Engineer: The target is a baseplate J/gp47 family protein from Chlorogloeopsis fritschii.

Target sequence: MDCDAAYLNRRRIVGTRVIVAAPVYVEVSVRAKVQSYPGKNISQVQQQIIQSLNQFFHPLFGGSDGKGWVFGRDVYRSEVLQVIDETPGSDRVLSLELLADGKPQCGNICLGSLGLVAAGQHDITVV

Starting minibinder: DQELIVLLLEAGPNRLVAVIRDERGGAARVIATRYADGSFRERAEVLRPSSIRITPELMRVIFELAEELQ

Predicted starting complex, target first:
Amino acid sequence: MDCDAAYLNRRRIVGTRVIVAAPVYVEVSVRAKVQSYPGKNISQVQQQIIQSLNQFFHPLFGGSDGKGWVFGRDVYRSEVLQVIDETPGSDRVLSLELLADGKPQCGNICLGSLGLVAAGQHDITVV
Amino acid sequence: DQELIVLLLEAGPNRLVAVIRDERGGAARVIATRYADGSFRERAEVLRPSSIRITPELMRVIFELAEELQ
Repeated sequence: MDCDAAYLNRRRIVGTRVIVAAPVYVEVSVRAKVQSYPGKNISQVQQQIIQSLNQFFHPLFGGSDGKGWVFGRDVYRSEVLQVIDETPGSDRVLSLELLADGKPQCGNICLGSLGLVAAGQHDITVV
Repeated sequence: DQELIVLLLEAGPNRLVAVIRDERGGAARVIATRYADGSFRERAEVLRPSSIRITPELMRVIFELAEELQ
């Protein structure tokens, strides 16, 4: 084994091939412009959105049902929109961009079969 | 033949936490302890409907492969 001792390892048992690997973490960052409800503290709404996103992208306790992310599960743009929309003080999302490991994505983030979501740094502007 | 991908979240000499996936998108999370007598205690949570069977032979193989990764 090589640098790939920490990469891939496989074995067979009767009728079954077993591959053991460490997950490949993908940091998901959100860049968004969000309209708050009138009278809300913009800085507080911003921090609440960041907290909601960090919780959503938590590999063990995040996801839409709070049961954590399944490896290789894509991040859907619509799910991120919903997380922001449901955050207290957030009225609507005016613009949204997802980044995977700092690289902007024009749509959903597709993870490979060994990929696992982790929270990156978010850039949230509240108006 | 069935192919199982085991993704190690935590791995130690006598304990591991992993997600096992089959070829059809089924998934289970396993927390397992290996005891000095070679026996295992494991707990599995189904994440996606699957036909994954957690057997002593599978656990032995997972621990052996995890050791080789460390």

Analyst: All structures and outcomes here are computed rather than measured, with each effect drawn from a comparison of predicted interfaces.

Engineer: True or false: E45N, in the binder's fourth strand, strengthens predicted binding.

Analyst: False; predicted binding is essentially unchanged. Neither the acidic glutamate nor the shorter, neutral asparagine keeps a steady contact with the target. The starting design remains our reference, the best design so far.

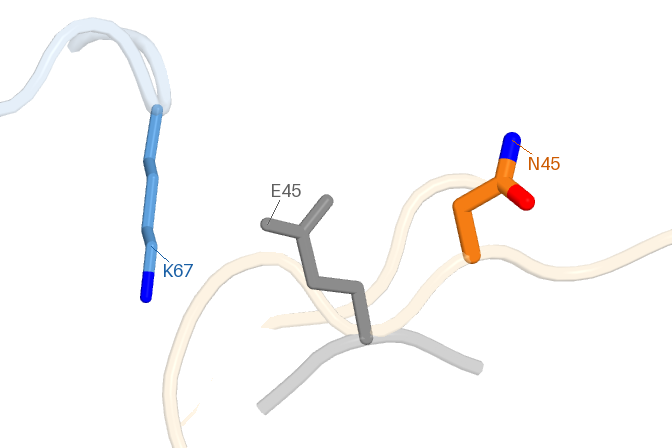
E45N with target Lys67, showing the old side chain in gray, the new one in orange and the target in blue. Each close-up shows one of several predicted models, with close polar atoms joined by dashes; the text counts only contacts that most of the models share.

Engineer: Compare the L69M variant with the reference: which is predicted to bind more tightly?

Analyst: Neither; they look equivalent, so the swap is set aside. Leu69, at the end of the binder's helix, rests against target Asn9, Val20 and Ala21. Methionine keeps the last two and trades Asn9 for Ala22, so either hydrophobic side chain seems to serve.

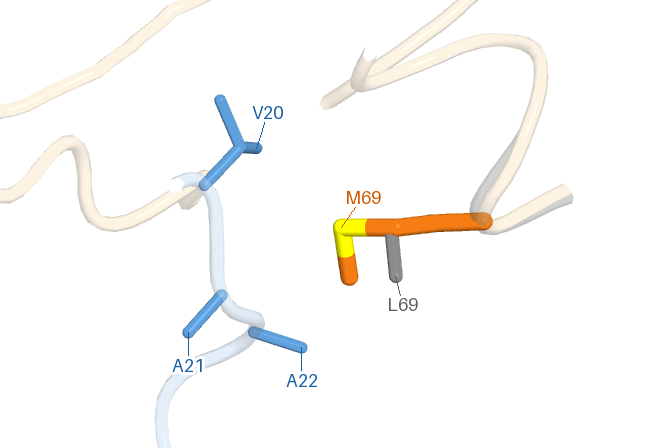
L69M with target Val20, Ala21 and Ala22, the old binder overlaid on the new pose.

Engineer: For E45V, in which direction does predicted binding move, if any?

Analyst: Upward: modelled binding improves, and this becomes the reference. Val45 has no lasting target contact either, but binder Leu7, Leu9 and Ala27 now meet target Ala22, Pro23 and Val70, respectively. Valine suits a strand better than glutamate or asparagine does, so it may help indirectly by steadying the binder's sheet.

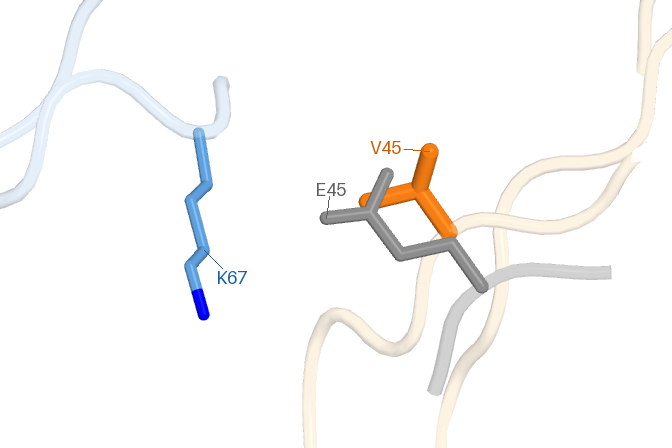
E45V with target Lys67.

Engineer: Is predicted binding worse or better with V61T?

Analyst: Neither, and the reference stays. Val61 in the binder's helix lies against target Arg11, Ile13 and Val18. Threonine has nearly the same shape and touches all three, which may be why its hydroxyl is tolerated.

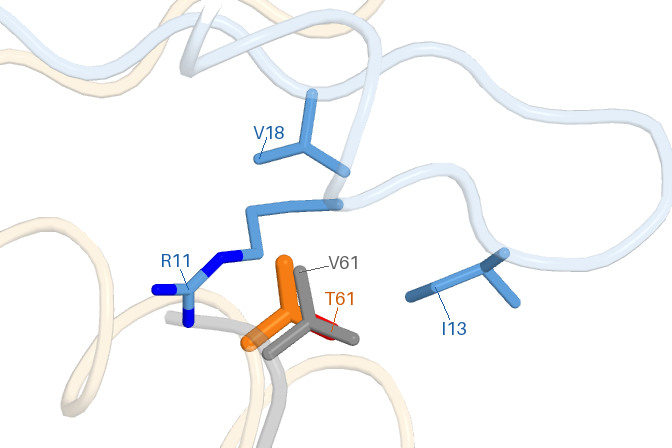
V61T with target Arg11, Ile13 and Val18.

Engineer: True or false: I5G together with E64V strengthens predicted binding.

Analyst: False; predicted binding gets weaker, and both are dropped. In the reference, Ile5 on the binder's first strand touches target Phe71, and Glu64 on its helix forms a salt bridge with target Arg11. Glycine removes a hydrophobic side chain and valine removes a charge. The variant cannot be placed reliably on the target, so its contacts are unknown, and either swap could be responsible.

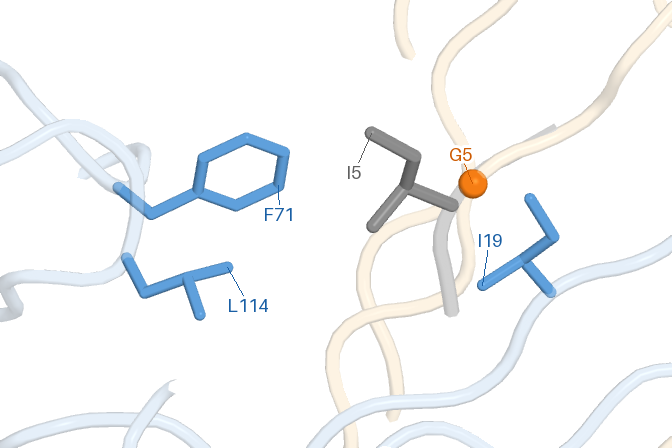
I5G with target Ile19, Phe71 and Leu114.

Engineer: Which should bind more tightly, the V19L variant or the reference?

Analyst: The V19L variant, by a large predicted margin, and it becomes the reference. Val19 on the binder's second strand touches target Phe71; leucine keeps that contact and also reaches target Leu116. The longer side chain probably fills this hydrophobic patch better, even though binder Leu7, Leu9 and Arg29 lose contact with target Ala22, Pro23 and Leu60, respectively.

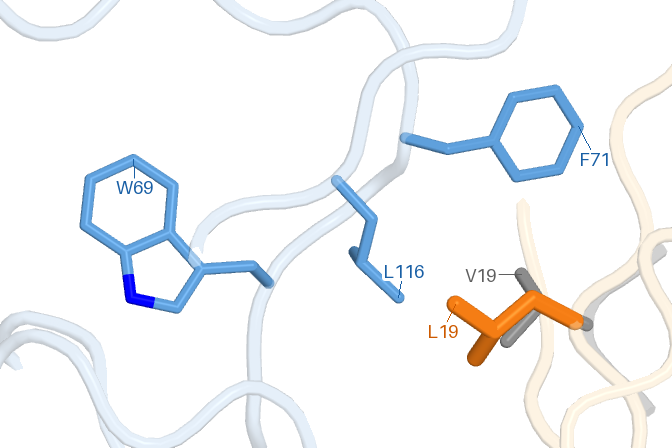
V19L with target Trp69, Phe71 and Leu116.

Engineer: Which way, if any, does R21Q shift predicted binding?

Analyst: Neither way, so arginine stays. Arg21 on the binder's second strand lies across target Val70 and Phe71 and hydrogen-bonds to the Phe71 backbone. Glutamine does the same, which suggests that the positive charge is dispensable.

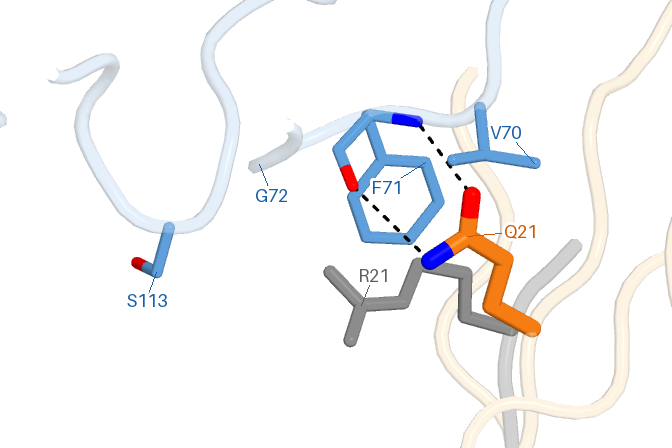
R21Q with target Val70, Phe71, Gly72 and Ser113.

Engineer: On the present reference, is modelled binding worse or better with V61T?

Analyst: Neither; it is again about the same, and valine stays. Here binder Val61 touches only target Val18. Threonine keeps that and adds target Ile13, with no evident benefit.

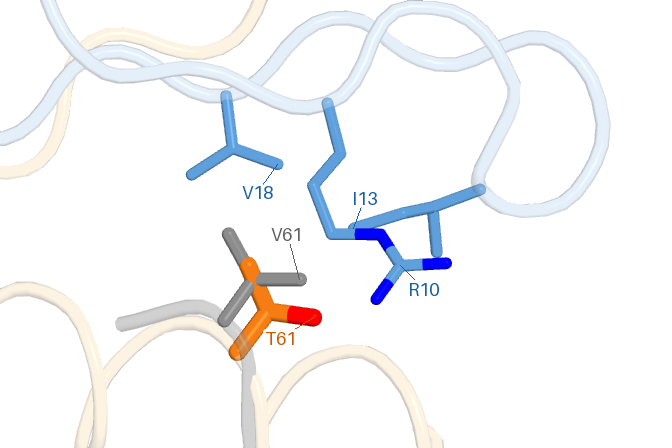
V61T with target Arg10, Ile13 and Val18.

Engineer: True or false: E3R with R21Y strengthens predicted binding.

Analyst: False; predicted binding gets far weaker, and neither is kept. Binder position 3 still touches target Ile19, and Tyr21 retains arginine's contacts with target Val70 and Phe71. Nearby, however, binder Leu7, Leu9 and Leu19 lose target Leu114, Leu116 and Phe71, respectively. The bulky ring might disturb that packing, or the charge reversal might be unwelcome near target Arg17. This variant cannot separate the two.

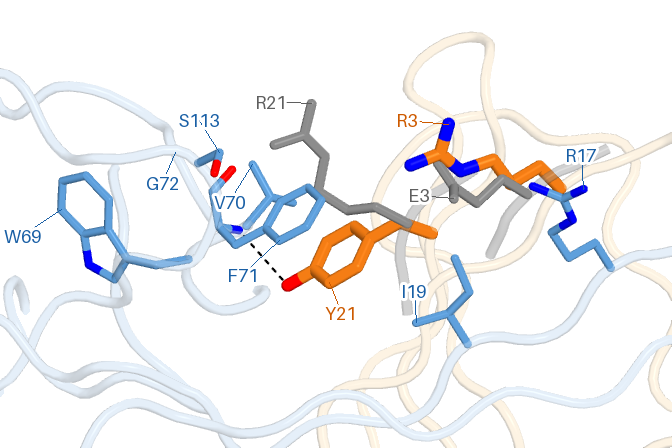
E3R and R21Y with target residues including Arg17, Ile19, Val70 and Phe71.

Engineer: Between R21E and the reference, which has the tighter predicted binding?

Analyst: The reference, by a wide margin, so it stays. Binder Glu21 still touches target Val70 and Phe71 and keeps a hydrogen bond to the backbone, but binder Leu9 loses target Leu116, and binder Ala27 loses target Val70. Since the similarly sized glutamine is tolerated, the negative charge is the likely problem, though the contacts don't show why.

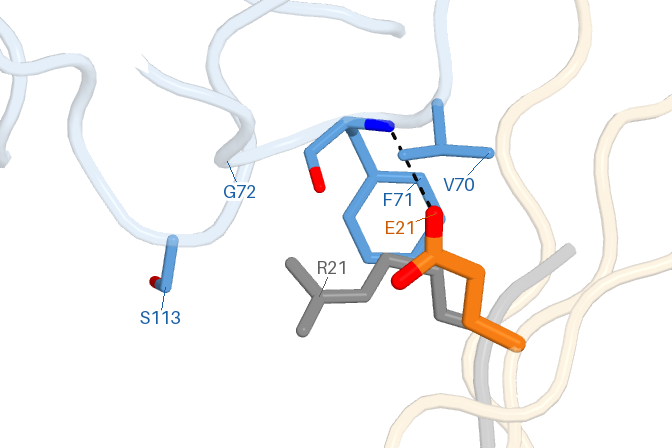
R21E with target Val70, Phe71, Gly72 and Ser113.

Engineer: For A27I, what is the direction of any change?

Analyst: Downward: computed binding deteriorates sharply, and alanine stays. On the binder's third strand, both residues touch target Val70. The variant even gains packing elsewhere and loses a close approach between the like charges of binder Arg48 and target Arg73, so the contacts don't explain the drop. Perhaps the site has little room for a larger side chain.

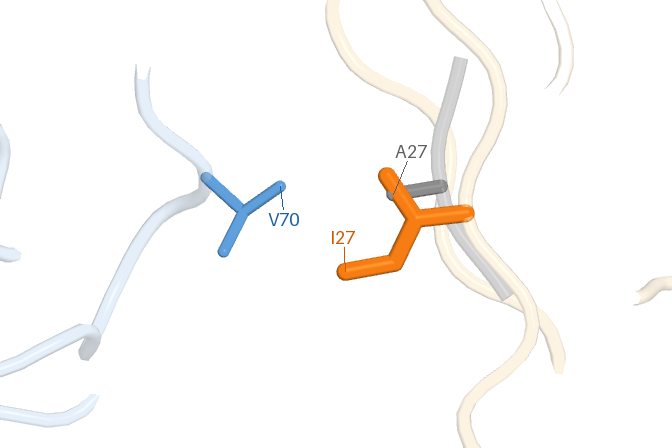
A27I with target Val70.

Engineer: Is predicted binding worse or better with L4N plus L19Q?

Analyst: Worse, and both are discarded. Binder Asn4 keeps the backbone hydrogen bonds to target Arg17 and Ile19 but lacks leucine's contact with target Thr16. Binder Gln19 touches target Val70 and Phe71 and hydrogen-bonds to the backbone of Trp69 and Phe71, while giving up Leu116. The new polar bonds may not repay the lost hydrophobic packing, but neither swap can be blamed alone.

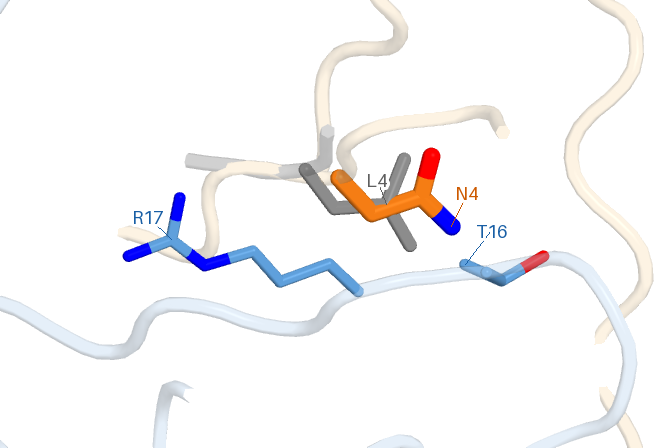
L4N with target Thr16 and Arg17.

Engineer: True or false: V46E with L69M strengthens predicted binding.

Analyst: True, predicted binding improves, and both enter the reference. On the binder's fourth strand, Val46 has no steady target contact, while Glu46 just grazes the oppositely charged target Lys67. Binder Met69 covers target Val20 and Ala21, where leucine in this background reaches only Ala21. Binder Val17 and Arg29 also pick up target Leu60. L69M alone makes little difference on the starting design, but the background has changed, so the credit stays with the pair.

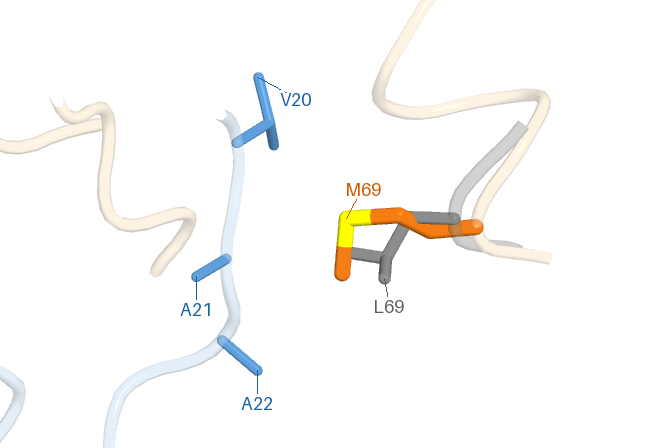
L69M with target Val20, Ala21 and Ala22.

Engineer: Set Q2R against the reference: which is expected to bind more tightly?

Analyst: Neither; they look alike, so glutamine stays. Binder position 2 pairs backbone to backbone with target Gly15 and Arg17 in both. Arginine adds a contact with target Thr16, but the backbone seems to do the work here.

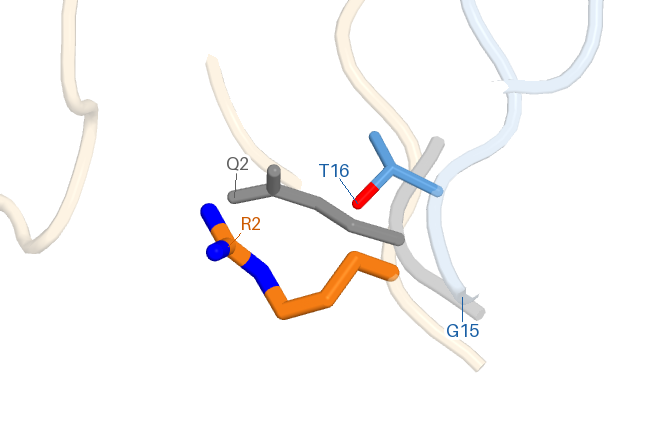
Q2R with target Gly15 and Thr16.

Engineer: In which direction, if any, does A27M take predicted binding?

Analyst: Steeply downward, so the swap is dropped. Binder Ala27 touches target Val70, and methionine reaches Phe71 as well. Meanwhile binder Arg21, Leu9 and Val17 lose target Val70, Leu116 and Leu60, respectively. With both branched isoleucine and flexible methionine faring badly, size is the likely limit.

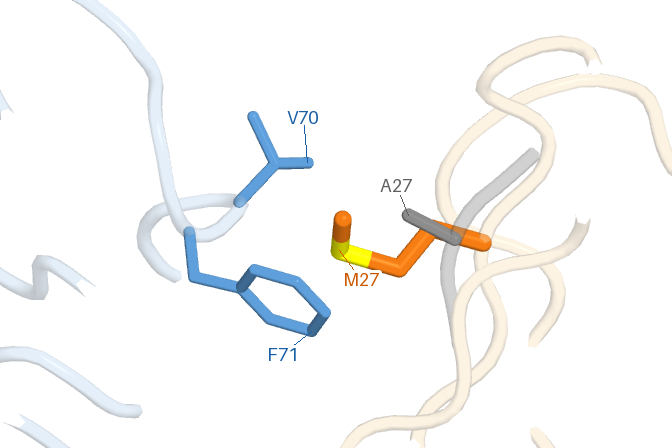
A27M with target Val70 and Phe71.

Engineer: Is modelled binding worse or better with V17Y and L19H?

Analyst: Far worse, and the reference holds. Binder Tyr17 touches target Leu60 as valine does, and binder His19 keeps target Phe71 but loses Leu116. Binder Leu9 and Arg29 also come off target Leu60, and Leu9 off target Leu116. The larger, more polar rings may fit this hydrophobic surface poorly, though their separate effects are unknown.

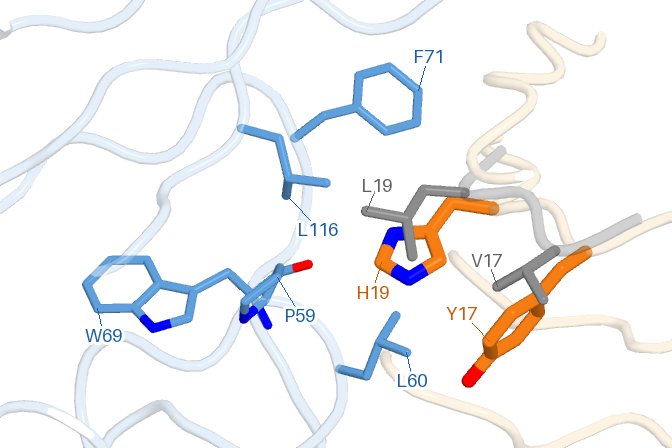
V17Y and L19H with target Pro59, Leu60, Trp69, Phe71 and Leu116.

Engineer: True or false: L9V strengthens predicted binding.

Analyst: True, predicted binding improves, and this becomes the reference. Leu9 on the binder's first strand touches target Leu60 and Leu116, whereas valine keeps only Leu60. The contacts don't account for the gain; valine's compact shape or its preference for strands may contribute.

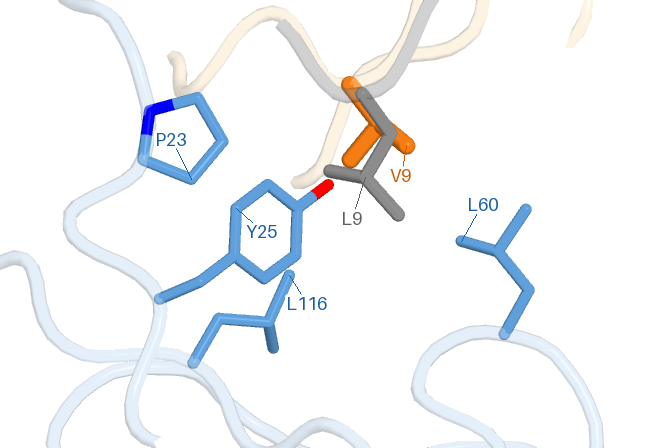
L9V with target Pro23, Tyr25, Leu60 and Leu116.

Engineer: Which design comes out best overall?

Analyst: The one carrying L9V, V19L, E45V, V46E and L69M, which has a confidently modelled interface and is predicted to bind far better than the starting design.

Final sequence: DQELIVLLVEAGPNRLVALIRDERGGAARVIATRYADGSFRERAVELRPSSIRITPELMRVIFELAEEMQ

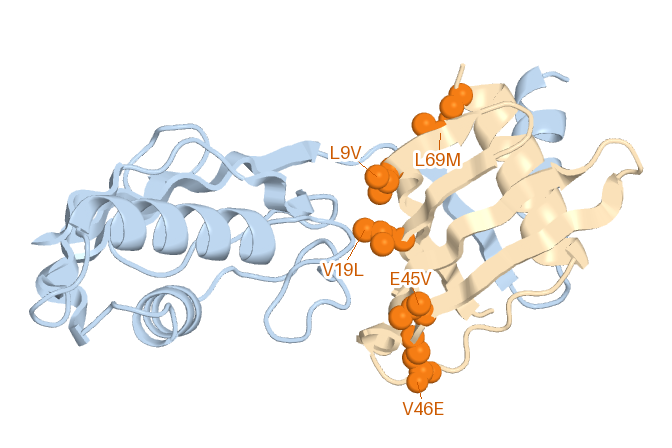
The whole final complex, with the target in pale blue, the binder in pale orange and the side chains that differ from the start as orange spheres.

Engineer: So what does this target want from a binder?

Analyst: The predictions favor a strand that pairs with the target's own: binder Gln2, Leu4, Val6 and Leu8 make backbone hydrogen bonds along target Gly15, Arg17, Ile19 and Ala21. Beside it, the binder's helix covers target Val18 and Val20 with hydrophobic Val61, Leu65 and Met69, and threonine is acceptable at 61. Binder Glu64 adds a salt bridge, to target Arg12 in the final model.

They also favor closely fitted aliphatic side chains against target Leu60, Val70, Phe71 and Leu116. On the binder, that means Ile5 and Leu7 on Phe71, valines at 9 and 17, leucine at 19 and a small alanine at 27. Binder position 21 suits arginine or glutamine, both able to pack and hydrogen-bond to the target backbone. Away from the main contacts, binder Val45 appears to help indirectly, while Glu46 is supported only in company with Met69.

The predictions argue most directly against bulk at binder position 27 and a negative charge at 21. Less certainly, because the swaps come in pairs, they disfavor polar residues at 19 alongside changes at 4 or 17, Tyr21 combined with Arg3, and losing Ile5 and Glu64 together.